Substitutions in a nanobody directed at human cadherin-17

The starting design was a 125-residue nanobody modelled against a cadherin domain of human cadherin-17.

Target sequence: SKYEGSVRQNSRPGKPFLYVNATDLDDPATPNGQLYYQIVIQLPMINNVMYFQINNKTGAISLTREGSQELNPAKNPSYNLVISVKDMGGQSENSFSDTTSVDIIVTENIWKAPKP

Starting nanobody: QVQLQESGGGLVQAGGSLRLSCAASGRISDAEAIGWFRKAPGKEREFVAAILLESGAIYYADSVKGRFAFSRDNAKNTVYLQMNSLKPEDTAVYYCVAMLGEIDGDFSQTPFYYWGQGTQVTVSS

Predicted structure:
Amino acid sequence: SKYEGSVRQNSRPGKPFLYVNATDLDDPATPNGQLYYQIVIQLPMINNVMYFQINNKTGAISLTREGSQELNPAKNPSYNLVISVKDMGGQSENSFSDTTSVDIIVTENIWKAPKP
Amino acid sequence: QVQLQESGGGLVQAGGSLRLSCAASGRISDAEAIGWFRKAPGKEREFVAAILLESGAIYYADSVKGRFAFSRDNAKNTVYLQMNSLKPEDTAVYYCVAMLGEIDGDFSQTPFYYWGQGTQVTVSS
């Protein structure tokens, strides 16, 4: 993967924990303007539910509301995201388009009870 | 609006092969990705494989990587899933799925919104 990060289960939705920067792509062709970011694939994806989101202009990755509530490292400790990056307009003949991947490790958010 | 029609399911012995087809119609030029989910009895639906239509890049779930191969026939607007080295654990209803990649507000996330009717794959031991 090109990017790696981690996030604690039950973290606040919308709080950025990782940024994707298009200038770090494997094919460094010059973009024609403002870049837009999309998550196109989340692996694994169960019940068609997205746990992660990306700010389309800044590349900031955060949890969705569902991710904040449902991520459980005991069930699934890691995710891979495929991110599409396109320049402004997206539909022009000379538009830039590329993809990158992000690996995310989910960590526990628990307080251990004091041992007797 | 994208319509998806699956075919090619059936019964096969473990170790065997099967090829699923999905014919797409409607507003297929708006689709960002087309792929497959599966639903086994007692389990939640899970992603199997998908292709990004613009780049041609193909992604697989870890459980099928190396055994399943995705392909497409653009002239027929059809994608295929070649399933080799099948295991009883692959028994499921397989659904063709499609995603439209629309930017809406500040966040651009669109789940696979369009689903076919499903085709049953049964792998006997």
């Amino acid at each position: 993967s090109k990017y790696e990060g981690s996030v604690r289960q039950n973290s606040r939705p919308g709080k950025p924990f990782l940024y994707v920067n298009a200038t770090d792509l494997d094919d460094p062709a010059t973009p024609n303007g403002q870049l837009y970011y999309q998550i196109v694939i989340q692996l694994p994806m169960i019940n068609n539910v997205m746990y992660f989101q990306i700010n389309n202009k800044t590349g900031a990755i955060s949890l969705t509301r569902e991710g904040s509530q449902e991520l459980n490292p005991a069930k699934n400790p890691s995710y891979n995201l495929v991110i599409s990056v396109k320049d402004m307009g997206g539909q022009s003949e000379n538009s830039f388009s590329d993809t990158t991947s992000v690996d995310i490790i989910v960590t526990e958010n628990i307080w251990k009870a004091p041992k007797p | 609006q994208v319509q998806l029609q699956e075919s090619g399911g059936g019964l096969v012995q473990a170790g065997g092969s099967l090829r699923l087809s999905c014919a797409a119609s409607g507003r297929i030029s708006d689709a960002e990705a087309i792929g497959w989910f599966r639903k086994a009895p007692g389990k939640e639906r899970e992603f199997v494989a998908a292709i990004l239509l613009e780049s041609g890049a193909i992604y697989y779930a870890d459980s099928v990587k190396g055994r399943f191969a995705f392909s497409r026939d653009n002239a027929k607007n059809t994608v295929y899933l070649q399933m080799n080295s099948l295991k009883p654990e692959d028994t499921a209803v397989y659904y063709c799925v499609a995603m439209l990649g629309e930017i809406d507000g500040d966040f651009s996330q669109t789940p696979f919104y369009y689903w076919g009717q499903g085709t049953q794959v049964t792998v006997s031991s």

The nanobody lay across several target strands and an adjoining loop. Its framework residues F37, E44, R45, F47 and W115 gripped that loop, target M45 to N48, partly through backbone hydrogen bonds. CDR2 covered a hydrophobic patch formed by target V40, I41, L43 and V82, glutamates from CDR1 and CDR2 paired with target K86, and CDR3 ran past target Q53, N55 and N56.

Residues are numbered sequentially along each chain, without an antibody scheme, and belong to the nanobody unless marked as the target's. All structures and binding effects here are computed estimates that await experimental confirmation. Each variant was made from, and compared with, the best design so far, called the incumbent.

(1) E32L replaced the CDR1 glutamate that formed a salt bridge with target K86. For this variant, predicted binding deteriorated. No reliable pose emerged, but a purely nonpolar side chain may have been a poor neighbour for the lysine's charged tip. E32 was retained.

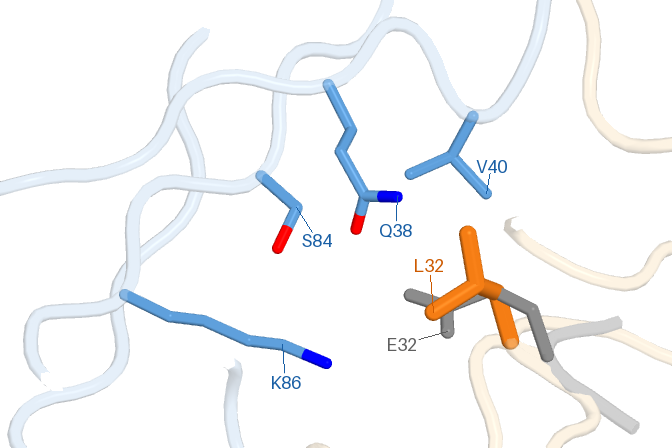
E32L beside target Q38, V40, S84 and K86, with the old side chain gray, the new one orange and target residues blue. Dashes in these pictures mark polar contacts in a single prediction; some don't hold up in repeat predictions, and the text doesn't count them.

(2) E54L, Y59P and F107Y were made together. E54 had paired with target K86, Y59 had rested on target L43 and V82, and F107 had lain against target Q53 and N55. Following these substitutions, the nanobody was expected to bind far less tightly. Its placement was uncertain; the lost charge, or a proline distorting the CDR2 backbone, could have contributed.

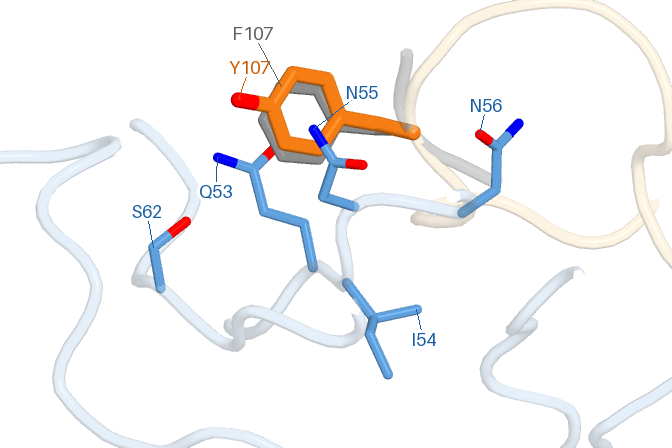
F107Y with target Q53, I54, N55 and N56.

(3) E32R reversed the charge facing target K86, while I103V and F107L shrank the CDR3 side chains touching target N56 and target Q53 and N55, respectively. Relative to the incumbent, the combination greatly weakened the modelled association. New contacts could not be assigned. Repulsion between arginine and lysine was a plausible cause, although its share was not isolated.

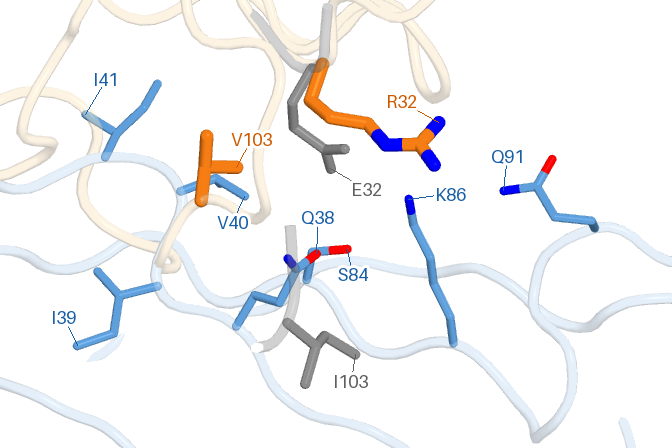
E32R and I103V, laid onto the earlier design's pose, near target Q38, V40, S84 and K86.

(4) Y59M, M99E and G101L altered the tyrosine on target L43 and V82, a methionine on target V40, and a glycine that grazed target Q38. The variant's computed grip was much looser than before. It had no dependable pose. Among the possible causes was placing a carboxylate beside valine, since a charge loses water there and gains no partner.

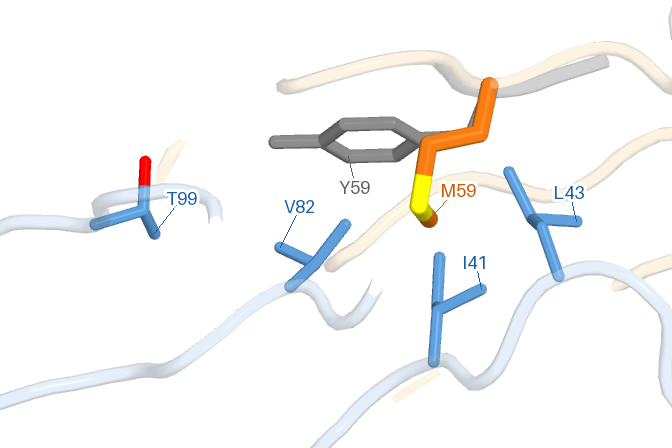
Y59M, superimposed on the earlier pose, with target I41, L43, V82 and T99.

(5) L52E, D106M and P111K each changed a charge. L52 had covered target V40 and I41, D106 had shared a backbone hydrogen bond with target N56, and P111 had touched target N48. Binding was predicted to deteriorate sharply. The geometry remained unresolved, though glutamate seemed ill suited to the hydrophobic surface under L52.

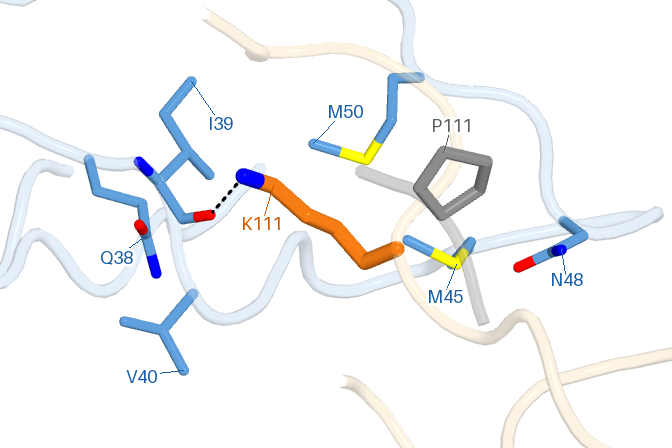
P111K near target V40, M45, N48 and M50.

(6) Y59A alone removed the aromatic ring lying on target L43 and V82. After this substitution, the nanobody was expected to bind much less tightly, and it could not be placed with confidence. Alanine's methyl group was presumably too small to cover the patch, suggesting that the ring supplied important packing.

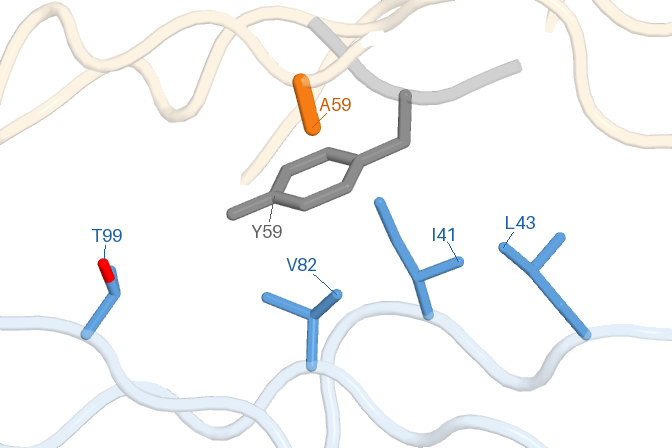
Y59A facing target I41, L43, V82 and T99.

(7) E32T, Y59H and I103Y changed, in turn, the partner of target K86, the ring on target L43 and V82, and the isoleucine against target N56. Compared with the incumbent, they weakened the predicted association severely. No trustworthy contacts were obtained. Histidine, smaller and more polar than tyrosine, may have covered the patch poorly, but either companion could also have mattered.

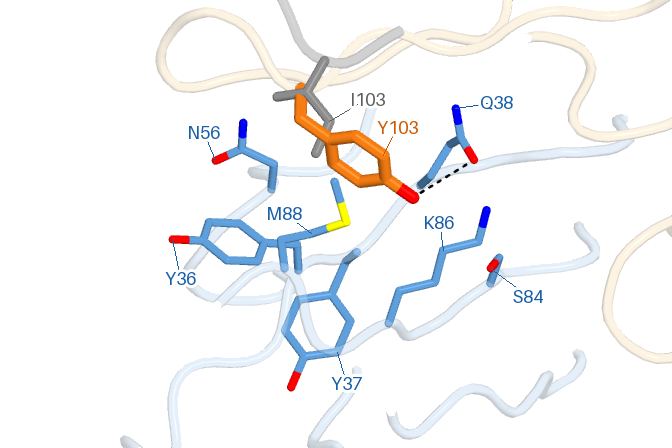
I103Y among target Y36, Q38, N56 and M88.

(8) E32Y, G101P and F107R replaced the glutamate paired with target K86, the glycine skimming target Q38, and the phenylalanine on target Q53 and N55. This variant's modelled hold was far looser, with no settled pose to explain why. Exchanging flexible glycine for rigid proline might have reshaped CDR3, among other possibilities.

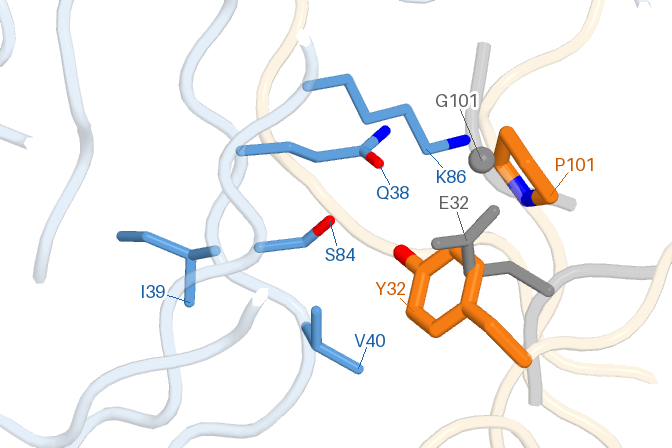
E32Y and G101P with target Q38, V40, S84 and K86.

(9) Y59L exchanged the ring on target L43 and V82 for a branched aliphatic side chain. Computed binding deteriorated, though less than with alanine. The new contacts were uncertain, but the comparison suggested that hydrophobic bulk recovered part of what tyrosine provided.

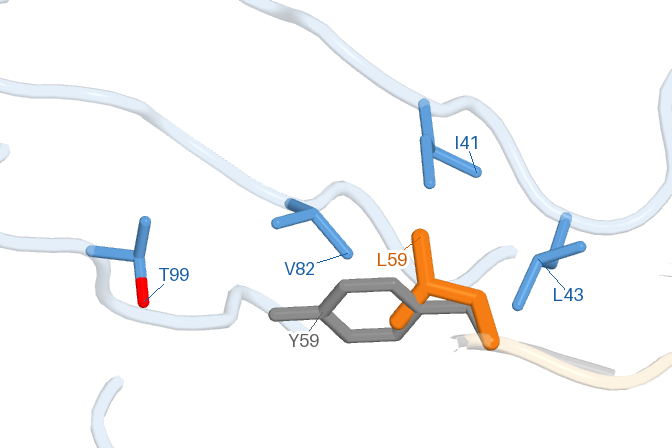
Y59L, overlaid on the earlier pose, beside target I41, L43, V82 and T99.

(10) F112A truncated a CDR3 residue that leaned on target M45 and hydrogen-bonded through its backbone to target N48. Following F112A, the nanobody was predicted to bind far less tightly, and no convincing pose was found. Because alanine keeps the same backbone groups, the loss probably arose from the ring, which may have both covered the methionine and supported CDR3.

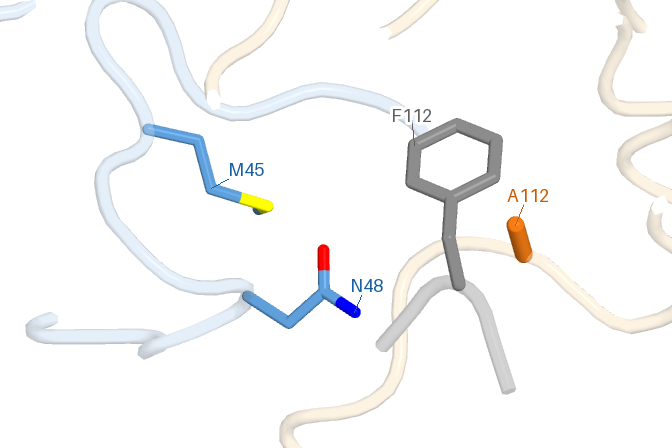
F112A next to target M45 and N48.

(11) Y59V put a short, beta-branched side chain in place of the tyrosine on target L43 and V82. Relative to the incumbent, still the starting design, it weakened the modelled association. Its pose was unreliable. Like leucine, valine cost less than alanine, consistent with a site that preferred a broad hydrophobic surface.

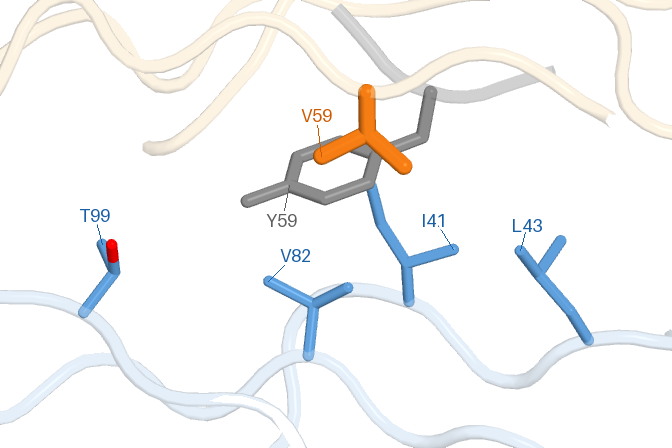
Y59V with target I41, L43, V82 and T99.

(12) G101W placed a large side chain where glycine had only brushed target Q38. The variant's predicted grip was tighter than before, and it became the incumbent. W101 lay against target Y36, Q38, S84 and K86. Elsewhere, E32 gained a hydrogen bond to target S84, and L52 lost contact with target I41. The indole probably filled unused space over the strands, its flat face suiting both an aromatic neighbour and the aliphatic stems of glutamine and lysine.

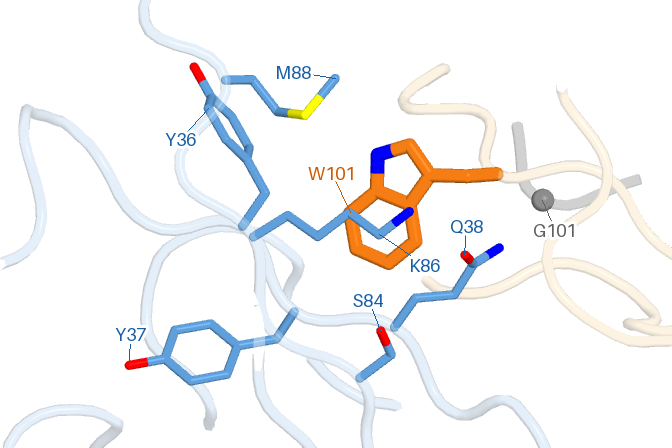
G101W amid target Y36, Q38, S84 and K86.

(13) I103E introduced a charge at a position that, in the new incumbent, rested on target Y36. For this variant, predicted binding deteriorated greatly. Although no firm pose was available, a carboxylate was likely a poor replacement for hydrocarbon against an aromatic ring.

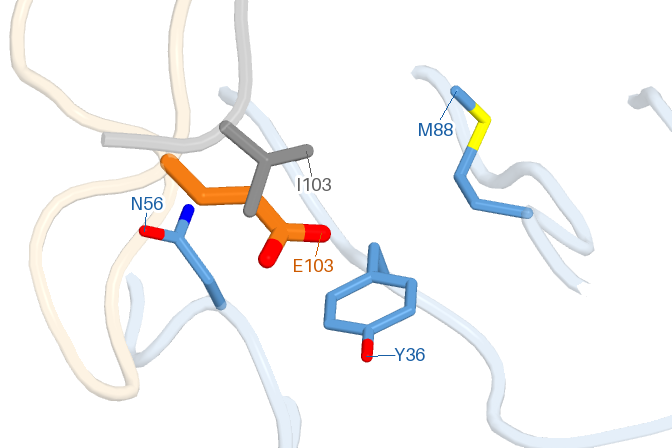
I103E, laid onto the earlier pose, near target Y36, N56 and M88.

(14) L52F, I103T and F107G were combined. L52 had touched target V40, I103 had touched target Y36, and F107 had spanned target Q53, I54 and N55, with a backbone hydrogen bond to target N56. The resulting nanobody was expected to bind much less tightly. Its contacts were undetermined, so crowding at position 52 could not be distinguished from lost CDR3 packing.

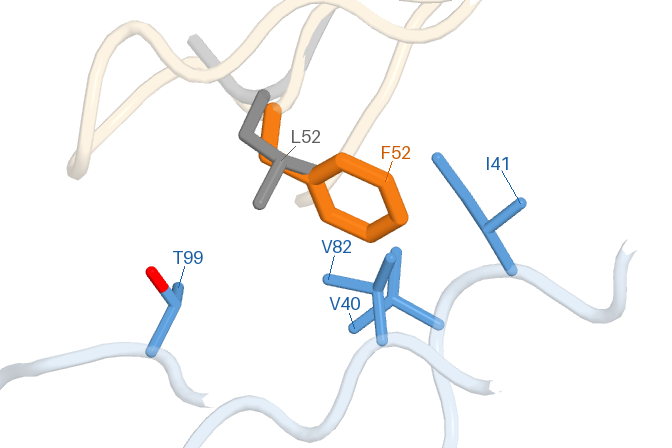
L52F, superimposed on the earlier pose, with target V40, I41, V82 and T99.

(15) G105L, P111L and F112Y all fell in CDR3. G105 had just reached target N56, P111 had sat on target M45 and M50, and the F112 backbone had hydrogen-bonded to target N48. Against the incumbent, the set greatly weakened the computed association. No credible pose resulted; replacing both a glycine and a proline may have disturbed the loop's shape.

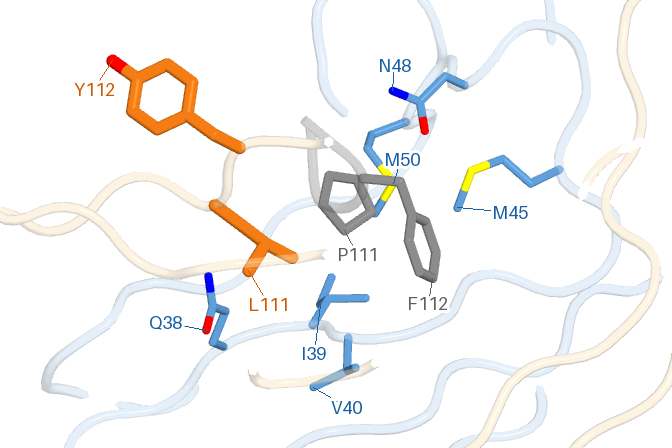
P111L and F112Y, overlaid on the earlier pose, near target M45, N48 and M50.

(16) E32Q, M99T and L100T were added to the G101W incumbent. E32 had touched target V40, hydrogen-bonded to target S84 and paired with target K86; M99 had rested on target V40; L100 had scarcely met target Q38. The predicted grip was tighter than before, and all three were kept. Q32 gave up the salt bridge but preserved the other contacts, T99 largely withdrew from target V40, and T100 made a backbone hydrogen bond to target Q38. F47 gained packing against target M45, and L52 regained target I41. Smaller CDR3 side chains may have let the surfaces settle together, but no substitution could be credited alone.

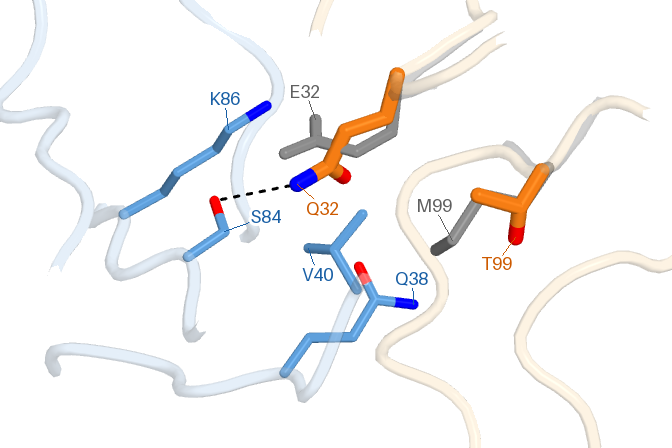
E32Q and M99T beside target Q38, V40, S84 and K86.

The best design overall thus carried E32Q, M99T, L100T and G101W. It was predicted to bind far better than the starting nanobody, with moderate confidence in the modelled interface.

Final nanobody: QVQLQESGGGLVQAGGSLRLSCAASGRISDAQAIGWFRKAPGKEREFVAAILLESGAIYYADSVKGRFAFSRDNAKNTVYLQMNSLKPEDTAVYYCVATTWEIDGDFSQTPFYYWGQGTQVTVSS

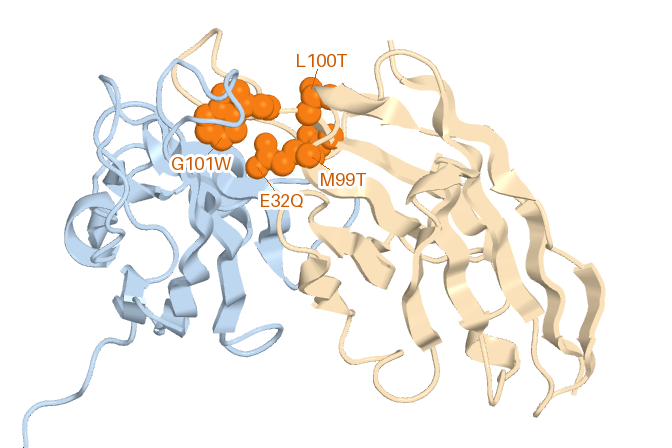
The final complex, with the target pale blue, the nanobody pale orange and the side chains that differ from the start shown as orange spheres.

For this target, the predictions favored broad side chains over the strands. Tryptophan at 101 was the only isolated gain, and in the final model it reached from target Y36 and Q38 to target S84, K86, G89 and G90, hydrogen-bonding to the backbone of target G89. Tyrosine suited position 59, over target I41, L43 and V82, and phenylalanine suited position 112, against target M45. Hydrophobic I103 on target Y36 was preferred to glutamate. L52, F107 and P111 also supplied packing, although they were changed only in combinations.

Around this packing, the favored design kept polar partners: glutamine at 32 beside target S84, E54 paired with target K86, and backbone hydrogen bonds to target Q38, M45, N47, N48 and N56. A charge at 32 appeared dispensable in the final setting, and the framework contacts were never varied. The predictions argued against shrinking Y59 or F112, placing leucine at 32, or putting an acid at 103 and, less certainly, against adding charges over the hydrophobic patch or new prolines within the binding loops.